# Designing a minibinder for a Listeriaceae ABM domain-containing protein

The binder covers a surface of the target, an ABM domain-containing protein from Listeriaceae, where beta strands lie beside a helical stretch. This surface offers hydrophobic side chains, charged residues and accessible backbone groups. The binder is a helical minibinder of 76 residues that meets it with its second and fourth helices.

Target sequence: MKIAFGLITKFKAHPGNRKALVNILLEAATGLDKYNACIQYVVSVNEDDPDTVIVTEVWTDSGHHKASLDNEEVKAVIERAKPLIASIEKSVSMDVVGGKGL

Starting binder sequence: SPSRRLRRYAREMVDLAKQQDSKGFFRAVKKYRKKLSKKERKQLKRVVEEMMEEEADSPEMKRIFAQHLFALYLLV

Folding the sequences together gives this model.
Amino acid sequence: MKIAFGLITKFKAHPGNRKALVNILLEAATGLDKYNACIQYVVSVNEDDPDTVIVTEVWTDSGHHKASLDNEEVKAVIERAKPLIASIEKSVSMDVVGGKGL
Amino acid sequence: SPSRRLRRYAREMVDLAKQQDSKGFFRAVKKYRKKLSKKERKQLKRVVEEMMEEEADSPEMKRIFAQHLFALYLLV
Repeated sequence: MKIAFGLITKFKAHPGNRKALVNILLEAATGLDKYNACIQYVVSVNEDDPDTVIVTEVWTDSGHHKASLDNEEVKAVIERAKPLIASIEKSVSMDVVGGKGL
Repeated sequence: SPSRRLRRYAREMVDLAKQQDSKGFFRAVKKYRKKLSKKERKQLKRVVEEMMEEEADSPEMKRIFAQHLFALYLLV
């Protein structure tokens, strides 16, 4: 039984740019505080790979996630993030069935 | 209206999304970001979105397409 839409994205930043990418994604997360439909937006790094950034998201539904991409503030963040992203290694959408913090 | 070339590119990208090939999808985004003008990239994004909407035959396929939307927005 699905209660939410989940998304995990694994980015690889250009060498030396991970900190900048993390900061921009955290700025996006702050802007998402006003979206009740965004339940969770978490930015994580892995010490074993200095270029990797992982974003985990939970939304009430995929429609609100899609709509957020057209928001002008979000689009501005996307523009700033664009030159820092060397690759998107993995994107996984998920049916969230429950969990602590939900 | 989009050219036959742009429709071919969109077909490639939508098929990669259906296959859940995230690396391949982003590689296509980078390729077309270099190859196409800004106007053409906006047009390609629209054609990809239209195809995804038309071909989302199930809730599962809609979810699978959604996982590639951030990458698609990096095209423009």

Every structure here is predicted, and every change in binding is a computational model's assessment of that structure, not a measurement. Each mutant is built from and compared with the current lead, the best design so far, which at first is the starting binder.

## 1. Arg63Gln/Leu74Arg

Both replacements lie in helix 4. Binder Arg63 touches target Phe5, Ser93 and Met94, hydrogen bonds with Ser93 and forms a salt bridge with Asp95. Binder Leu74 rests against target Lys82 and Ile85.

The mutant ranks far lower. It cannot be placed reliably on the target, so its contacts are unknown. A positive charge beside target Lys82 and the hydrophobic Ile85 may be unfavorable, but the effects of the two replacements cannot be separated.

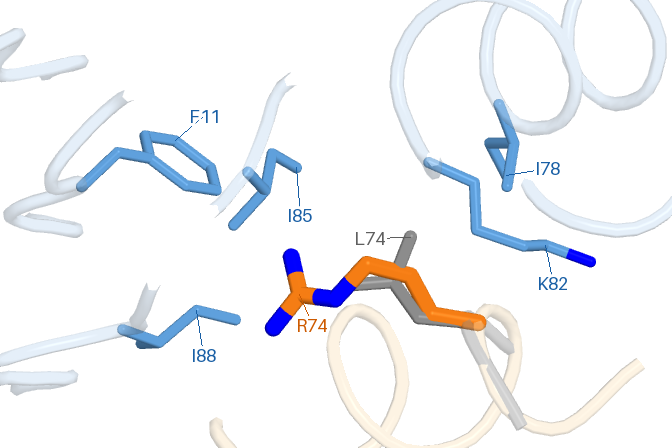
Leu74Arg laid onto the earlier design's pose, with the old side chain in gray, the new one in orange and target residues, including Ile78, Lys82 and Ile85, in blue. In every panel, a dashed line is a polar contact in that particular model; the description keeps to bonds found in a majority of the models.

## 2. Phe26Val

Binder Phe26, in helix 2, spreads its ring across target Ile85, Ala86, Ser87 and Ile88.

With valine here, the design ranks far lower. Val26 only grazes target Ile88, and despite some new contacts elsewhere, binder Lys23 loses its salt bridge to target Glu89. The short, branched side chain probably cannot cover the strand as a ring does.

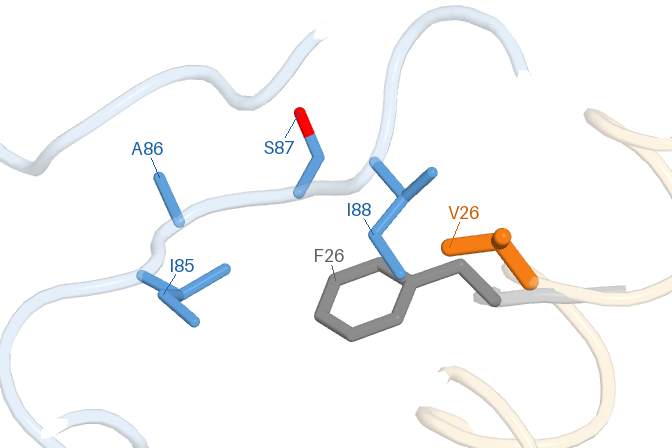
Phe26Val beside target Ile85, Ala86, Ser87 and Ile88.

## 3. Lys23Arg/Leu69Gln

Binder Lys23, in helix 2, pairs with the negative charge of target Glu89. Binder Leu69, in helix 4, leans on target Lys66.

The ranking is essentially unchanged, and the current lead stays. Arg23 preserves the salt bridge, while Gln69 touches target Lys66 and the target's own Leu69. Although a few contacts elsewhere disappear, both new residues seem able to do the work of the old ones.

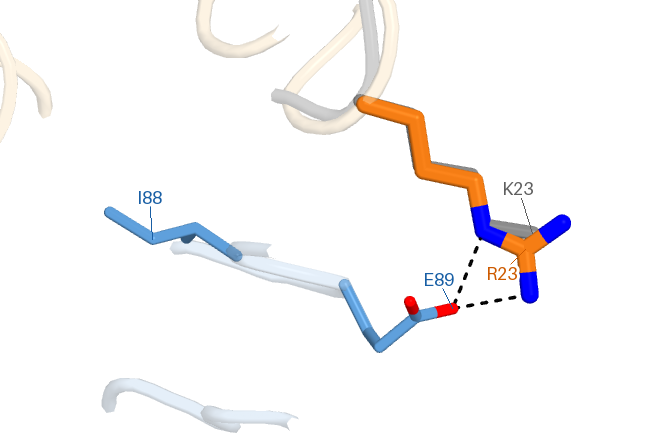
Lys23Arg with target Ile88 and Glu89.

## 4. Phe70Lys

From helix 4, binder Phe70 reaches into a hydrophobic cluster formed by target Phe11, Ile78 and Ile85.

This replacement ranks lower. Lys70 touches target Thr9 and Phe11, forms a salt bridge with Glu57 and hydrogen bonds to His65, but it leaves both isoleucines. The new polar bonds apparently do not repay the lost hydrophobic packing and the cost of taking a charge out of water.

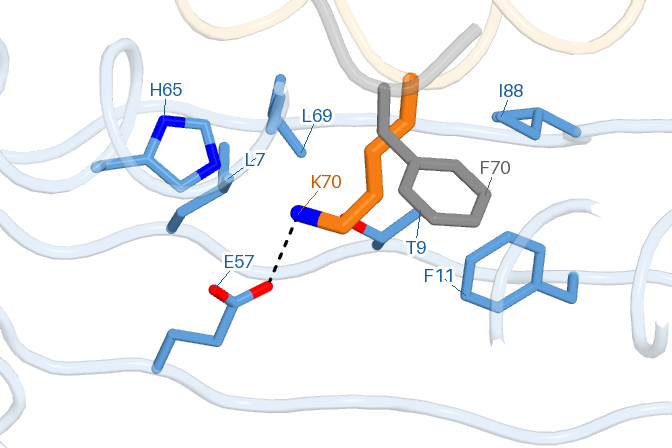
Phe70Lys among target residues including Thr9, Phe11, Glu57 and His65.

## 5. Ala66Gln/Leu74Phe

In helix 4, binder Ala66 sits against target Phe5, and binder Leu74 against target Lys82 and Ile85.

Together the replacements rank lower. Gln66 keeps the Phe5 contact and adds hydrogen bonds to target His65 and the backbone of target Ser62, while Phe74 has the same partners as the leucine. Other packing is lost, including that of binder Arg63 with target Phe5. The extra bulk may disturb the fit, though either replacement could be responsible.

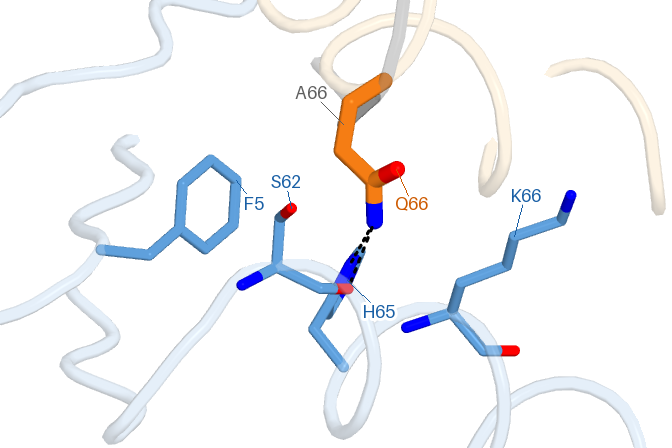
Ala66Gln with target Phe5, Ser62, His65 and Lys66.

## 6. Phe26Ile

Isoleucine takes the place of the binder ring that spans target Ile85 through Ile88.

The result ranks far below the current lead. Ile26 reaches only target Ile88, and binder Ser22 loses its contact with target Lys90 and its hydrogen bond to the Ser91 backbone. Taken with the valine mutant, this suggests that hydrophobicity is not enough at position 26 and that shape matters.

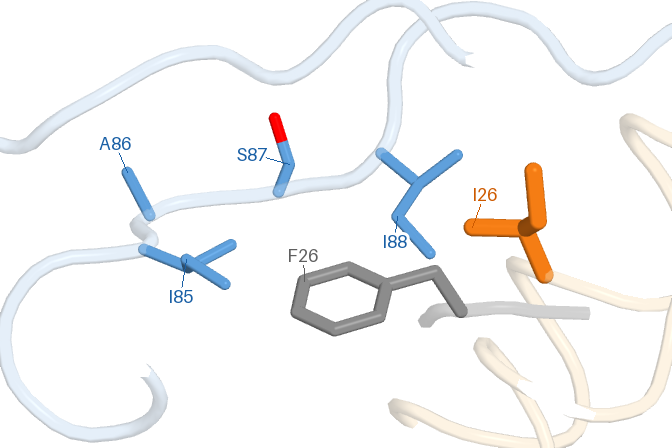
Phe26Ile alongside target Ile85 through Ile88.

## 7. His68Phe/Tyr73Gln

Binder His68, in helix 4, has no consistent contact with the target. Further along that helix, Tyr73 touches target Leu69, Asp70 and Ile78 and hydrogen bonds to Asp70.

The pair ranks about level with the current lead and is not kept. Phe68 also finds no lasting partner, while Gln73 lies against target Lys75 and Ile78. Either both replacements matter little or their effects cancel.

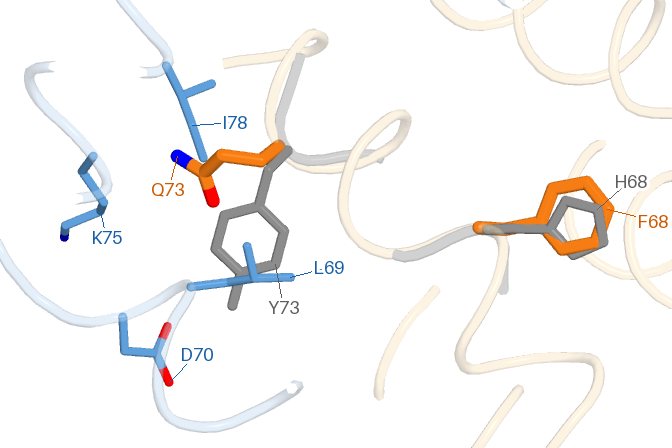
His68Phe/Tyr73Gln with target Leu69, Asp70, Lys75 and Ile78.

## 8. Gln67Val

Binder Gln67, in helix 4, lies along target Ser91, Val92 and Ser93. It hydrogen bonds with both serines, including their backbone groups.

Valine ranks lower. It touches the same strand residues and also target Leu7, but the hydrogen bonds from this position vanish. The likely cost is that polar groups on the strand are covered without being given a partner.

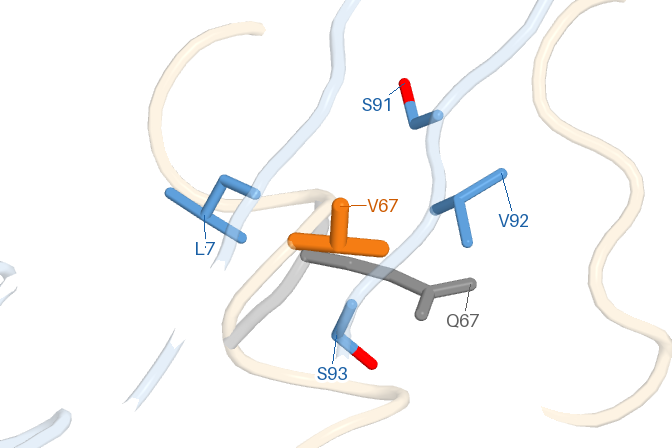
Gln67Val near target Leu7, Ser91, Val92 and Ser93.

## 9. Lys23Ile/Phe26Leu

This mutant alters two helix 2 residues: Lys23, the salt bridge partner of target Glu89, and Phe26, which covers target Ile85 through Ile88.

It ranks far lower, and the prediction yields no trustworthy arrangement of the complex. Removing a charge pair and a ring together could loosen helix 2 from the target, but there are no contacts to confirm this or to divide the blame.

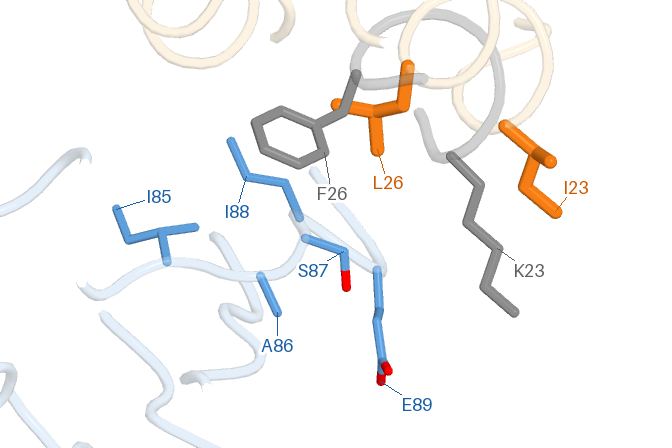
Lys23Ile/Phe26Leu with target Ile85 through Glu89.

## 10. Leu69Arg/Tyr73Gln

Binder Leu69 contacts target Lys66, and binder Tyr73 contacts target Leu69, Asp70 and Ile78, all on the helical side of the site.

The ranking hardly moves, so neither replacement is carried forward. Arg69 still touches target Lys66, and Gln73 keeps only Ile78. As in mutant 7, the tyrosine's hydrogen bond to target Asp70 appears dispensable.

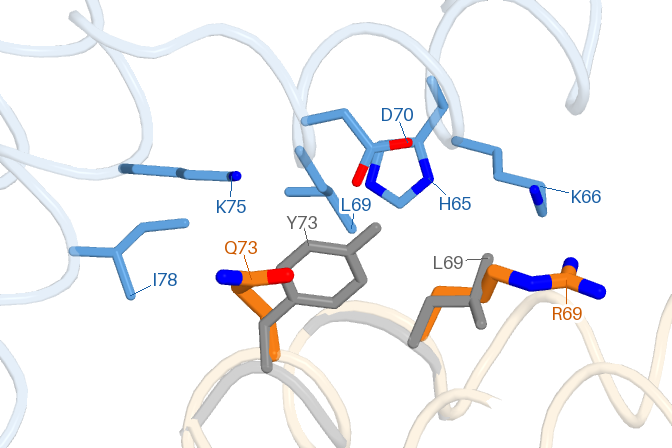
Leu69Arg/Tyr73Gln facing target residues including Lys66, Asp70 and Ile78.

## 11. Arg63Pro

Binder Arg63 has an extensive set of contacts: packing with target Phe5, Ser93 and Met94, hydrogen bonds with Ser93 and the salt bridge to Asp95.

Proline ranks about the same, and the current lead keeps its arginine. Pro63 retains the Phe5 contact and a hydrogen bond from its own backbone to target Ser93. The arginine's other interactions therefore seem to add little overall. This points toward Leu74Arg as the problem in mutant 1, without proving it.

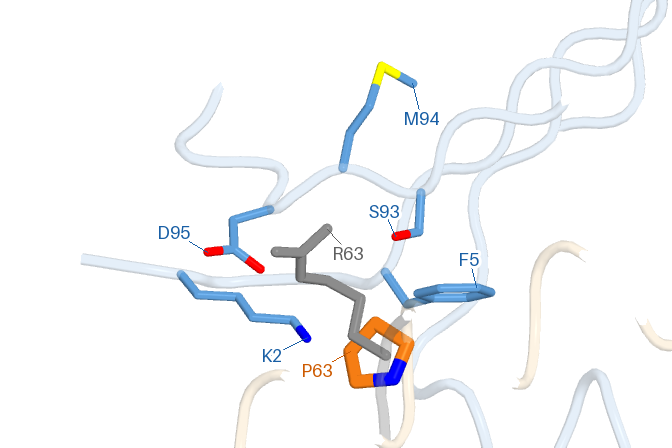
Arg63Pro with target Lys2, Phe5, Ser93, Met94 and Asp95.

## 12. Tyr73Gln

Here binder Tyr73, which touches target Leu69, Asp70 and Ile78, is replaced on its own.

The mutant ranks higher and becomes the current lead. Gln73 gives up the Asp70 hydrogen bond and settles against target Lys75 and Ile78. A slimmer, flexible polar side chain may suit this partly charged surface, although the contacts do not clearly explain the gain. In hindsight, His68Phe and Leu69Arg probably offset the benefit in mutants 7 and 10.

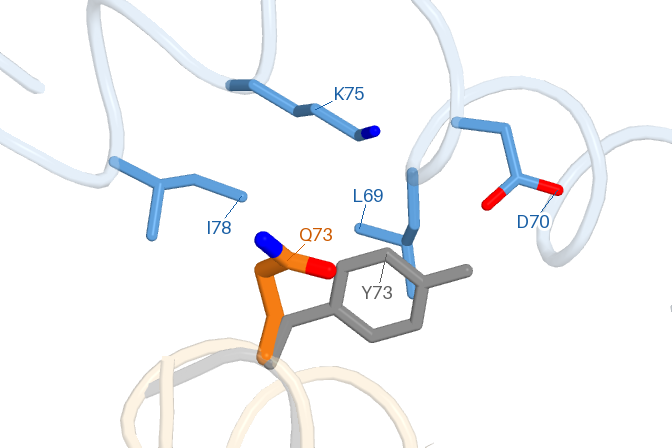
Tyr73Gln beside target Leu69, Asp70, Lys75 and Ile78.

## 13. Lys62Arg/Leu69Lys

In helix 4 of the current lead, which now carries Gln73, Lys62 just brushes target Ser62 and Leu69 rests on target Lys66.

These replacements rank far lower. Arg62 makes no persistent contact, and Lys69 only skims target His65, Lys66 and Leu69. Binder Arg63 and Gln67 also lose hydrogen bonding to the target strand. Repulsion from target Lys66 is conceivable, but arginine at position 69 brings no comparable drop in mutant 10, so charge alone is a poor explanation and the cause remains open.

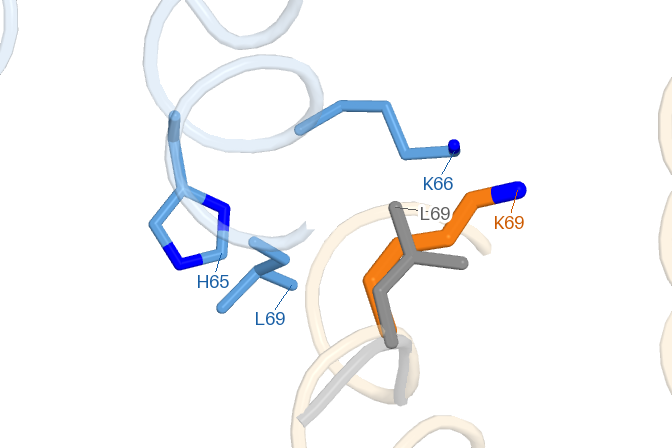
Binder Leu69Lys opposite target His65, Lys66 and Leu69.

## 14. Ser22Ala/Phe26His

In helix 2, binder Ser22 touches target Lys90 and hydrogen bonds to the Ser91 backbone. One turn along, binder Phe26 covers target Ile85 through Ile88.

This design ranks higher and takes over as the current lead, with Gln73 retained. Ala22 fits against target Lys90 and Ser91, while His26 lies on Ser87 and Ile88 and hydrogen bonds to the Ile88 backbone. Target Ile88 also gains a backbone-to-backbone hydrogen bond with binder Lys23 and a contact with binder Phe70. Histidine plausibly keeps the flat shape while adding a polar partner for the strand, and alanine favors a helix, but neither can be credited alone.

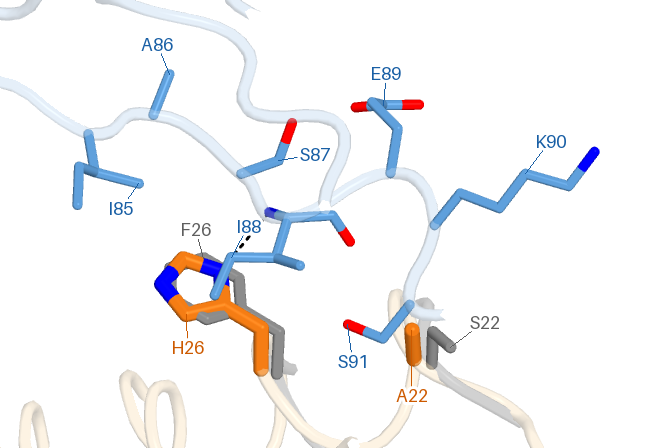
Ser22Ala/Phe26His along target Ile85 through Ser91.

## 15. His26Ile

Binder His26 touches target Ser87 and Ile88 and hydrogen bonds to the latter's backbone.

Exchanging it for isoleucine sends the design far lower in the ranking. Ile26 retains only the packing with target Ile88, and the backbone hydrogen bond between binder Lys23 and that residue is lost too. Isoleucine does poorly in place of either phenylalanine or histidine, which supports a preference for a flat ring.

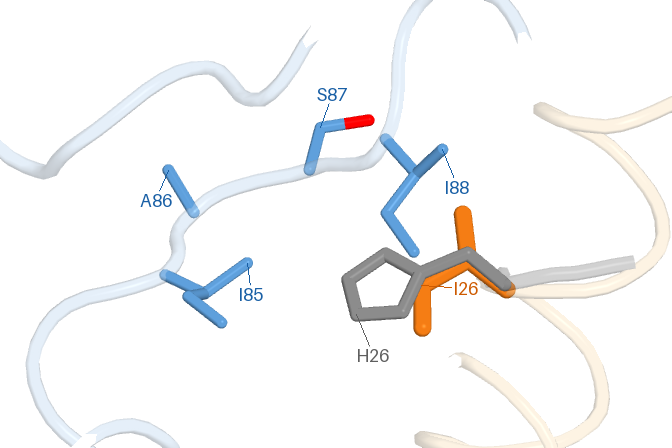
His26Ile with target Ile85, Ala86, Ser87 and Ile88.

## 16. Gln67Leu

Binder Gln67, which hydrogen bonds with target Ser91 and Ser93 and touches Val92, gives way to a nonpolar residue of similar size.

The mutant ranks far lower. Leu67 touches the same residues but forms no hydrogen bonds, and binder Arg63 loses a hydrogen bond to target Ser93. Since valine and leucine both keep the packing and both lose ground, glutamine's amide is probably what counts.

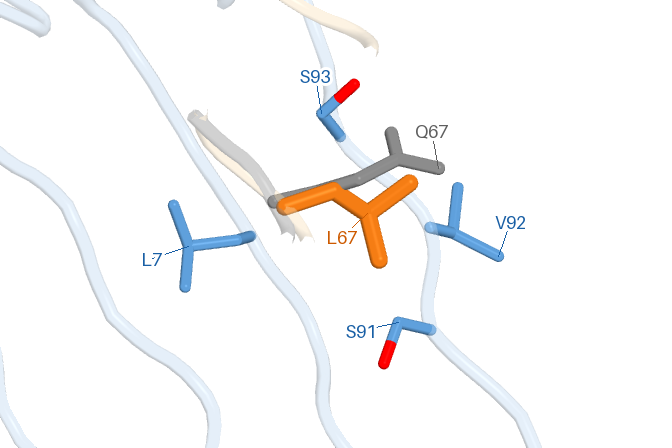
Gln67Leu near target Leu7, Ser91, Val92 and Ser93.

## The best design and what the target wants

The best design is mutant 14, which carries Ser22Ala/Phe26His/Tyr73Gln. It ranks far higher than the starting binder, and its interface is predicted with confidence.

Final binder sequence: SPSRRLRRYAREMVDLAKQQDAKGFHRAVKKYRKKLSKKERKQLKRVVEEMMEEEADSPEMKRIFAQHLFALQLLV

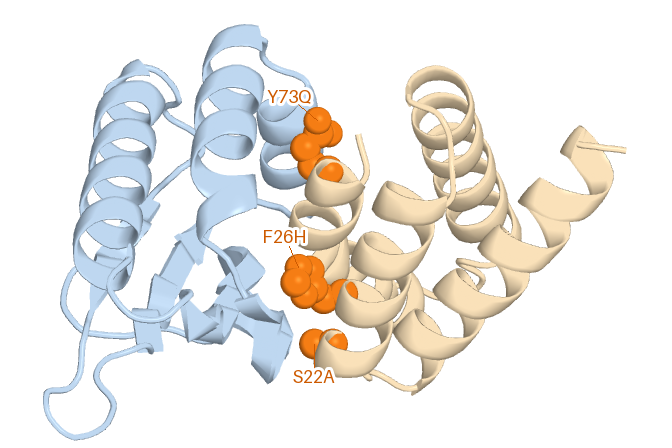
The whole final complex, with the target in pale blue, the binder in pale orange and the side chains of Ser22Ala/Phe26His/Tyr73Gln as orange spheres.

The predictions favor a binder that hydrogen bonds to the target's strand backbone between Ile88 and Ser93 while covering the neighboring hydrophobic cluster. Binder positions 26, 67 and 70 most clearly carry the interface. Position 26 favors a flat ring, with histidine alongside Ala22 the best combination tried. Position 67 favors glutamine, whose amide can both donate and accept hydrogen bonds. Position 70 favors a hydrophobic ring over a charged chain against target Phe11, Ile78, Ile85 and Ile88.

Around this core, the predictions prefer glutamine to tyrosine at binder position 73. Either lysine or arginine at 23 maintains the salt bridge to target Glu89, and position 63 tolerates proline. The binder's small Ala66 and aliphatic Leu74 are sensible to retain, though the evidence comes only from paired replacements, as does the warning against Lys62Arg/Leu69Lys. The clearest things to avoid for predicted binding are branched aliphatic side chains at 26 or 67 and lysine at 70, even when they bring new contacts.